# Side-chain replacements in a nanobody directed at a phage tail tape measure protein

A largely helical protein surface that mixes methionines and leucines with amides and acidic groups poses a problem of chemical matching. A binder has to cover the apolar side chains while leaving the polar ones satisfied, either by its own groups or by water. The surface considered here belonged to a phage tail tape measure protein from Enterobacteriaceae, and the binder was a 122-residue nanobody (VHH).

Target sequence, possibly a single domain of the protein: PIRAYSESENAANQLAGSMMGPGGQVAPEFLKLNKLAIALGDRLPGTTADFQNMMTMLRRQGMSAQVILGGLGESAAYLGVQLQMA

Starting nanobody: QVQLVETGGGLVQAGGSLRLSCAASGNISSLNILGWYRQAPGKQRELVAAISSSGRTEYADSVQGRFTISRDNAKNAVYLQMNSLTPEDTAVYFCNAIRIDLSGRPRLYDYWGQGTQVTVSS

All structures and outcomes were computed, with each effect judged at the interface of a predicted complex, and none was measured. Residues were numbered sequentially along each chain, without an antibody numbering scheme. Each step made one replacement in the best design so far, called the parent sequence, and was compared with it.

## CDR3 and the helix bearing target Met54 and Gln61

Step 1 changed binder Asp110 to Asn, and predicted affinity went up. Both residues hydrogen-bonded to target Gln61. With the amide in place, binder Asn96 also bonded to Gln61 and framework Trp112 packed against it, although binder Ser53 lost its bond to target Glu74. A neutral amide may have suited this uncharged partner better than a carboxylate, which is costly to strip of water. The variant became the parent sequence.

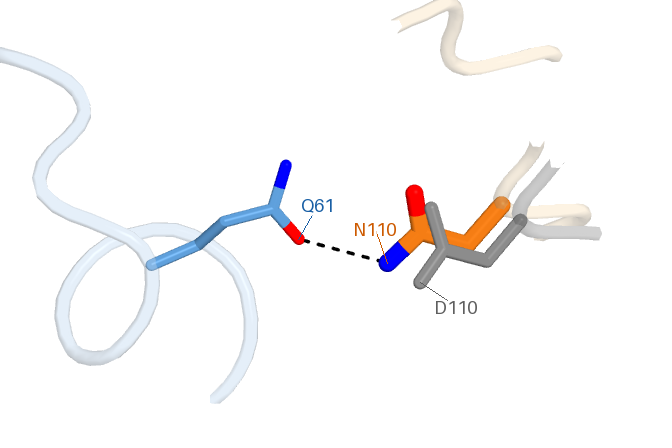
Binder Asp110 to Asn beside target Gln61, with the old side chain gray, the new one orange and the target blue. Throughout, dashed lines are the polar contacts of just the one model drawn; only those that persist from model to model count as bonds in the text.

In step 2, Leu108 to Phe left the modelled binder no more or less sticky toward the target. This CDR3 leucine lay against target Met54 and Leu58, and the ring kept both contacts while adding Met57. Elsewhere, binder Ile33 reached target Gly71, and binder Ser52 and Ser53 bonded to target Glu74. The apolar patch apparently accepted a phenyl ring without rewarding it, and leucine was kept.

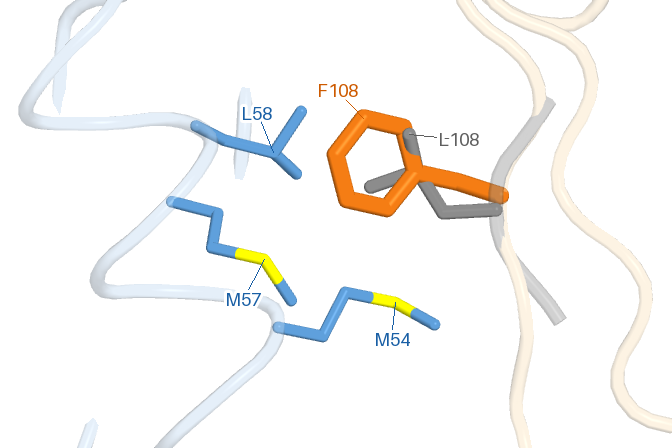
Binder Leu108 to Phe, with target Met54, Met57 and Leu58.

Step 3 evaluated Pro106 to Arg, which gave a looser predicted binder than the parent sequence. Proline had rested on target Gly46 and Phe51, whereas arginine made no lasting contact. The loop found other interactions, with binder Arg107 reaching target Pro45 and Phe51 and the backbone of binder Ile100 bonding to target Ser75, but binder Asn32 lost its bond to that serine. These evidently did not make up for the proline, whose ring probably helped to shape the loop.

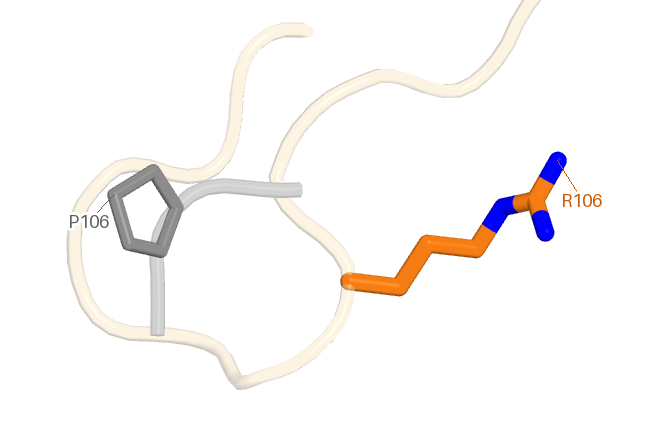
Binder Pro106 to Arg, with the old binder laid onto the new pose and no target residue near enough to be drawn.

For step 4, modeling suggested that Leu108 to Gly cost the binder affinity. Glycine only grazed target Met54 and gave up Leu58. Binder Ile33 and Ser52 gained contacts, and binder Glu58 came away from target Ser64. Removing the side chain probably left the apolar patch uncovered and the loop more flexible.

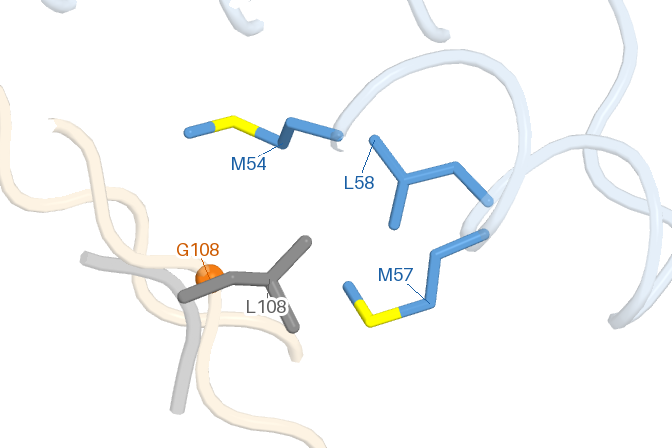
Binder Leu108 to Gly, with target Met54, Met57 and Leu58.

## CDR2 near target Gly70 and Glu74

In step 5, Ser52 to Asp was predicted to leave complex formation essentially unaffected. The binder's serine had packed against target Val67 and Gly70, and aspartate instead placed a negative charge near target Glu74. Like charges repel, so the contacts did not explain the lack of a penalty. Serine remained in the parent sequence.

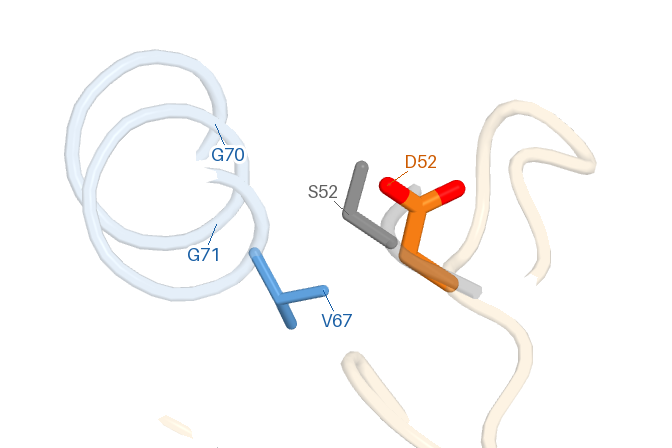
Binder Ser52 to Asp, with target Val67, Gly70 and Gly71.

Step 6 changed Ser52 to Arg, and computed affinity rose. Arginine gave up target Val67 but lay along Gly70 and Glu74, forming a salt bridge with the latter. Binder Ile33 and Tyr37 gained packing on target Gly71 and Gly62, respectively, while binder Glu58, Ile98 and Pro106 each shed some. Glycine leaves an open stretch on a helix surface, and the longer side chain may have helped by covering it and reaching Glu74. This variant, carrying Asn110 and Arg52, became the parent sequence.

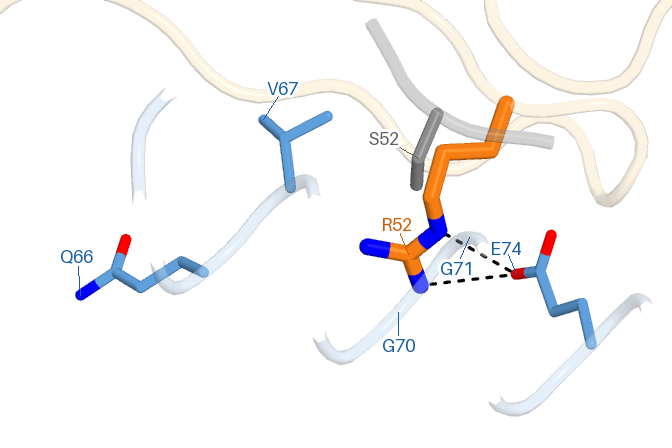
Binder Ser52 to Arg, with target Gln66, Val67, Gly70, Gly71 and Glu74.

## Polar residues around the apolar patch

In step 7, Asn96 to Tyr rendered the modelled binder less sticky toward the target. Tyrosine, at the base of CDR3, preserved the hydrogen bond to target Gln61 and added packing on Met63. However, binder Tyr37 lost its own bond to Gln61, and binder Trp112 no longer lay against it. The large ring seemed to have disturbed the group of residues surrounding the glutamine.

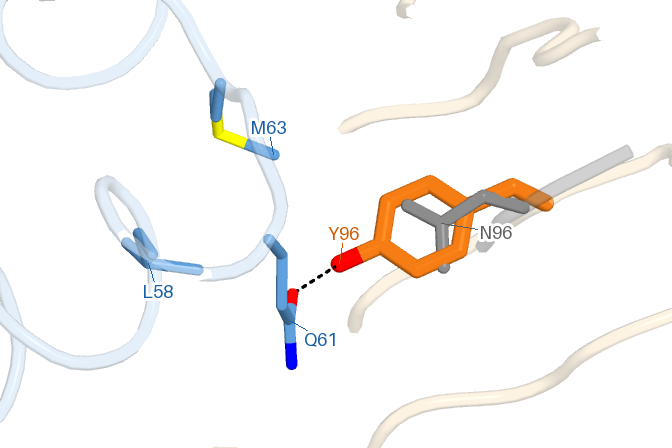
Binder Asn96 to Tyr, with target Leu58, Gln61 and Met63.

Step 8 evaluated Arg105 to Asn, and the result was predicted to bind about as tightly as the parent sequence. The salt bridge from this CDR3 arginine to target Asp50 disappeared, and asparagine merely brushed target Pro45 and Gly46. Binder Pro106 regained contact with Gly46. The ion pair was probably worth little, as is common where water competes for both charges. Arginine was kept.

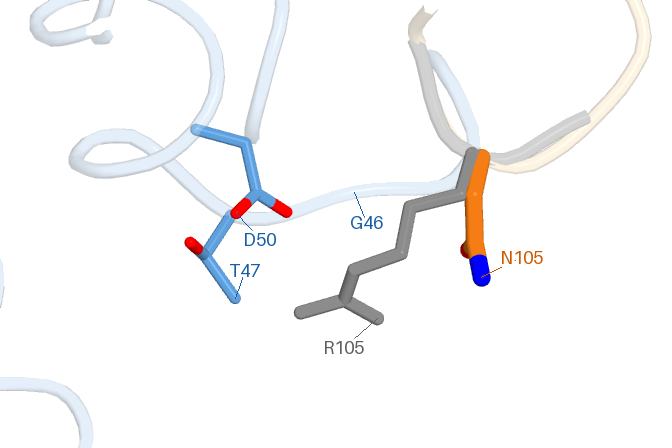
Binder Arg105 to Asn, with target Gly46, Thr47 and Asp50.

In step 9, modeling suggested that the binder retained its affinity upon changing Arg52 to Leu. Leucine packed against target Gly70 and Glu74, as arginine had, but could form no salt bridge. Together with the aspartate result, this implied that the advantage over serine owed more to reach and surface coverage than to charge. Arg52 stayed in the parent sequence.

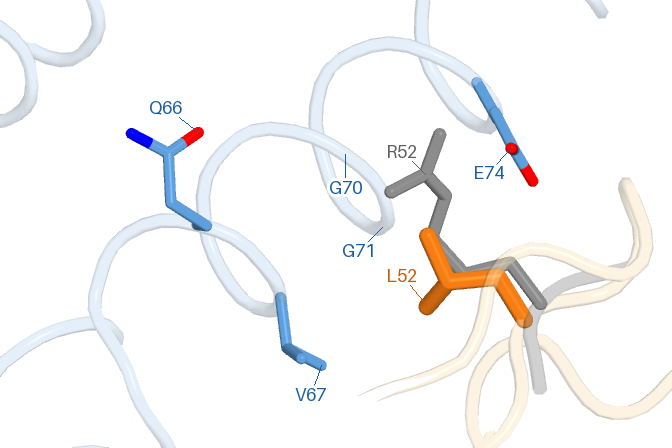
Binder Arg52 to Leu, with target Gln66, Val67, Gly70, Gly71 and Glu74.

In step 10, Arg105 to His likely had little effect on complex formation, according to the prediction. Histidine made only glancing contact with target Pro45, Gly46 and Asp50, and binder Pro106 again settled on Gly46. As with asparagine, the salt bridge appeared dispensable, and the replacement was not adopted.

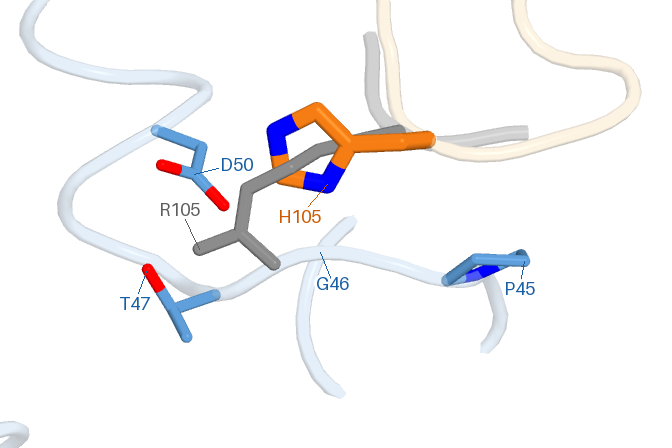
Binder Arg105 to His, with target Pro45, Gly46, Thr47 and Asp50.

Step 11 changed binder Glu58 to Tyr, and predicted affinity stayed level. This CDR2 glutamate had packed on target Gln66 and Val67 and hydrogen-bonded to the Val67 backbone. Tyrosine lost the bond but extended the packing to target Ser64. The two effects may have roughly cancelled, and glutamate was kept.

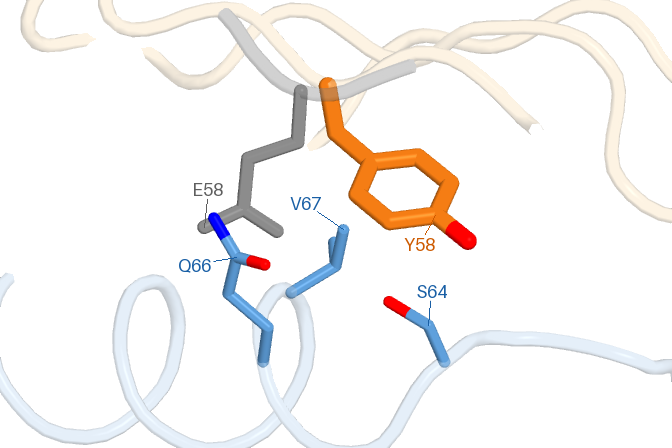
Binder Glu58 to Tyr, with target Ser64, Gln66 and Val67.

## The tip of CDR3 near target Pro45 and Leu79

In step 12, Ser103 to Leu made the modelled binder neither more nor less sticky. Serine had scarcely reached target Pro45 and Leu79. The new leucine packed on Leu79, as did its neighbor, binder Leu102, and binder Pro106 met target Gly46. These contacts may have been too peripheral to matter, and the parent sequence was unchanged.

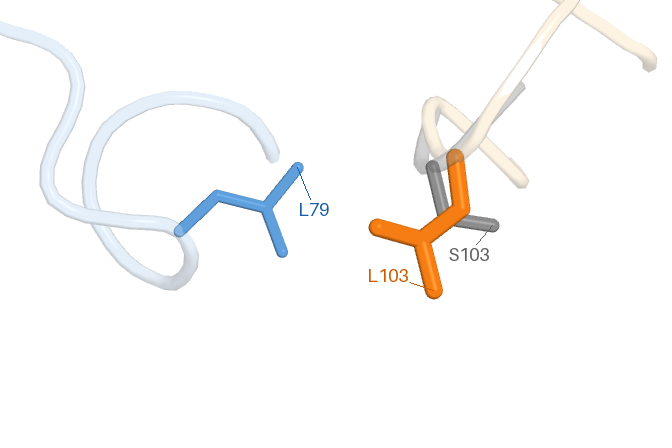
Binder Ser103 to Leu, with target Leu79.

Step 13 evaluated Gly104 to Leu, which was predicted to bind about as tightly as the parent sequence. Both residues only skimmed target Pro45. An apolar side chain helps mainly when it is buried, and this one presumably faced solvent. Glycine was retained.

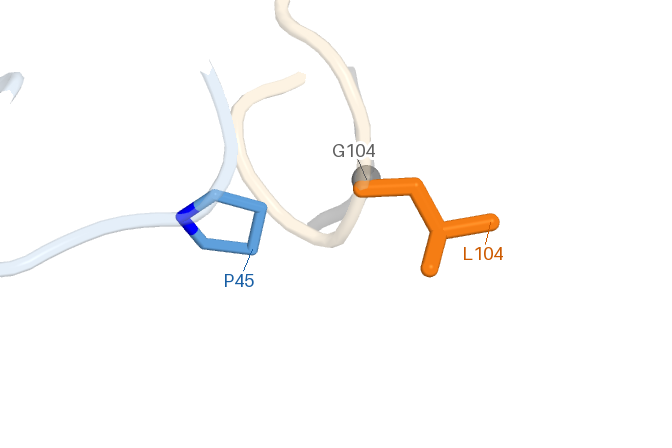
Binder Gly104 to Leu, with target Pro45.

## CDR3 along target Pro45 to Leu58

For step 14, modeling suggested that the binder lost affinity upon changing Leu108 to Trp. The indole kept target Met54 and Leu58 and added Met57, just as phenylalanine had, and binder Pro106 touched target Gly46. The contacts alone did not account for the loss, though the larger ring may have been too bulky to seat comfortably.

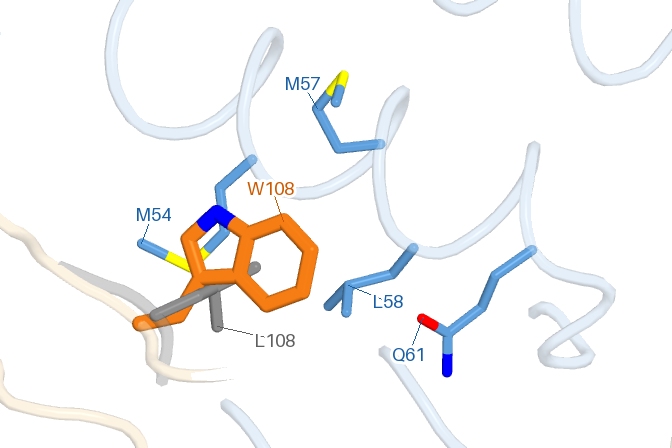
Binder Leu108 to Trp, with target Met54, Met57, Leu58 and Gln61.

In step 15, Pro106 to Leu was predicted to disfavor complex formation. Proline in this parent sequence packed on target Asp50 and Phe51, and leucine extended that to Met54. Framework Tyr37 and Arg45 gained contacts with target Met63 and the Gln61 backbone, respectively, while binder Arg105 lost its salt bridge. Since that bridge had seemed dispensable, the likelier cause was the loss of proline's backbone restraint, which would also fit the arginine result at this position.

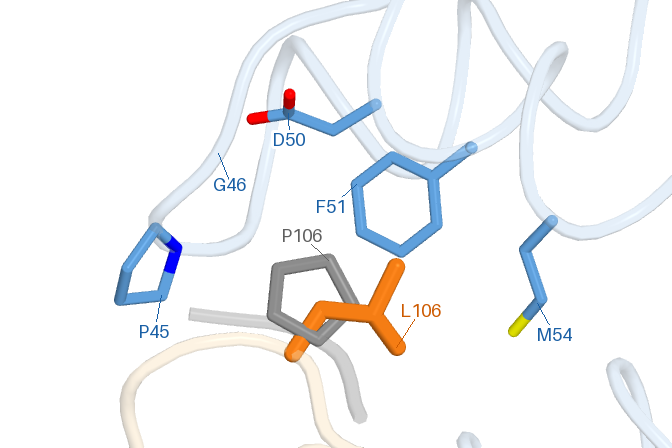
Binder Pro106 to Leu, with target Pro45, Gly46, Asp50, Phe51 and Met54.

Step 16 changed Leu108 to Pro, and computed affinity fell sharply. Proline still lay against target Met54 and Leu58 and added Met57, and binder Ile98 reached target Met63. Farther away, binder Tyr37 lost its bond to target Gln61 and its packing on Gly62, and binder Ala50 left target Val67. Proline restricts the backbone and lacks an amide hydrogen, so it may have distorted CDR3 enough to shift the binder on the target.

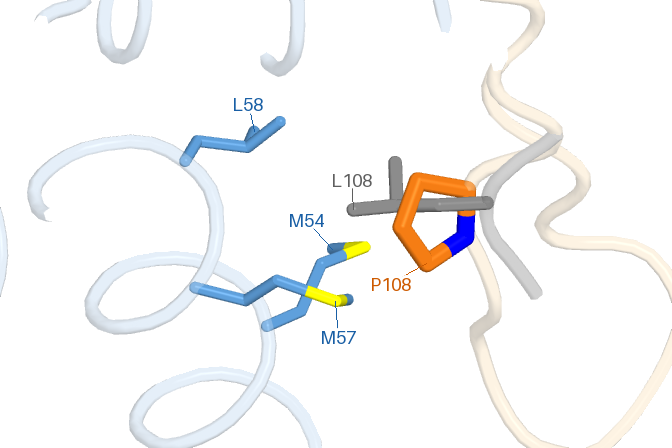
Binder Leu108 to Pro, with target Met54, Met57 and Leu58.

In step 17, Gly104 to Met left the modelled binder about as sticky as before. Despite its length and flexibility, methionine came no further than glycine's faint contact with target Pro45. This supported the view that the position pointed away from the target, and glycine stayed.

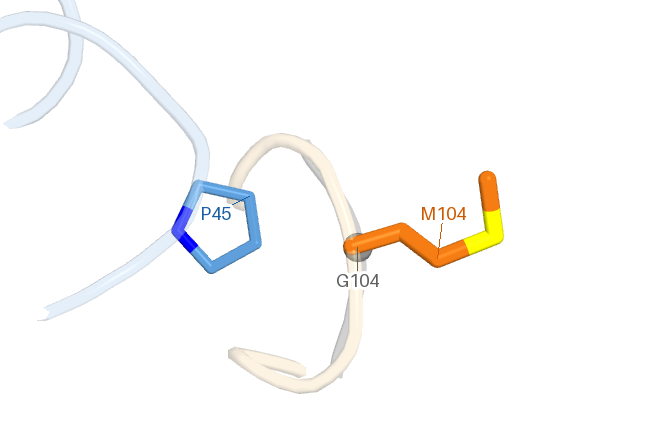
Binder Gly104 to Met, with target Pro45.

Step 18 evaluated Leu108 to Arg, which gave a far looser predicted binder than the parent sequence. The variant could not be placed reliably on the target, so no new contacts could be assigned. A charged guanidinium group would be expected to fit poorly against target Met54 and Leu58, which cannot replace the water it would lose.

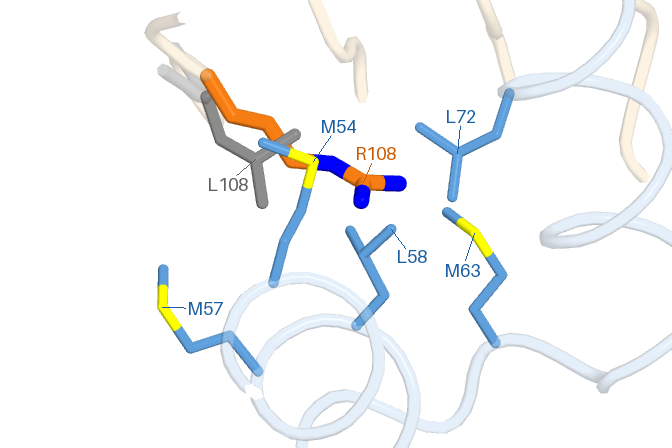
Binder Leu108 to Arg, laid onto the earlier design's pose, with target Met54, Met57, Leu58, Met63 and Leu72.

In step 19, modeling suggested that the binder retained its affinity upon changing Leu108 to Val. The shorter side chain packed on target Met54 but no longer on Leu58. Partial apolar coverage was apparently enough, and leucine remained in the parent sequence.

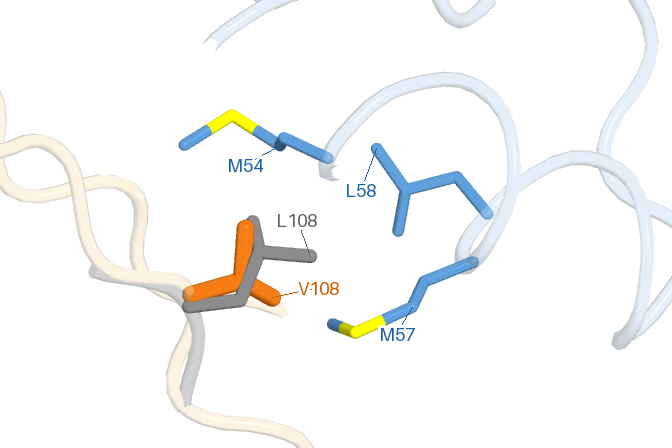
Binder Leu108 to Val, with target Met54, Met57 and Leu58.

## The resulting complex

The best design was the one from step 6, carrying Asp110 to Asn and Ser52 to Arg. It was predicted to bind far better than the starting nanobody, although its modelled interface was only moderately confident.

Its sequence: QVQLVETGGGLVQAGGSLRLSCAASGNISSLNILGWYRQAPGKQRELVAAIRSSGRTEYADSVQGRFTISRDNAKNAVYLQMNSLTPEDTAVYFCNAIRIDLSGRPRLYNYWGQGTQVTVSS

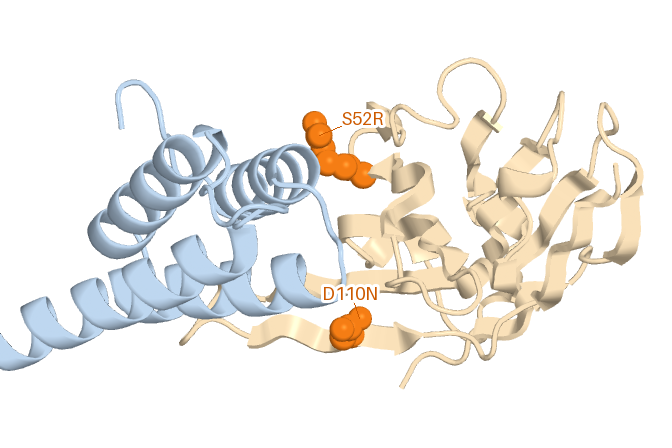
The whole final complex, with the target pale blue, the binder pale orange and the side chains that differ from the start as orange spheres.

## What the target asked of a binder

On the target's Met54 and Leu58 patch, the predictions favored a medium-sized apolar side chain at binder position 108, where leucine, valine and phenylalanine served about equally. Around target Gln61, they favored compact neutral amides at binder positions 96 and 110, alongside framework Tyr37 and Trp112. At binder position 52, they favored a side chain long enough to pack on target Gly70 and Glu74, whether arginine or leucine. Proline was preferred at binder position 106, against target Phe51. Binder Asn32, Ile33, Ala50, Ser54, Ile98, Ile100 and Leu102 also contacted the target but were never varied, so their importance remained untested.

The predictions offered little reward for added apolar bulk at binder positions 103 and 104, for tyrosine at 58, or for keeping the salt bridge at 105. They weighed against arginine or leucine at 106, tyrosine at 96, and glycine or tryptophan at 108, and most strongly against proline or arginine at 108.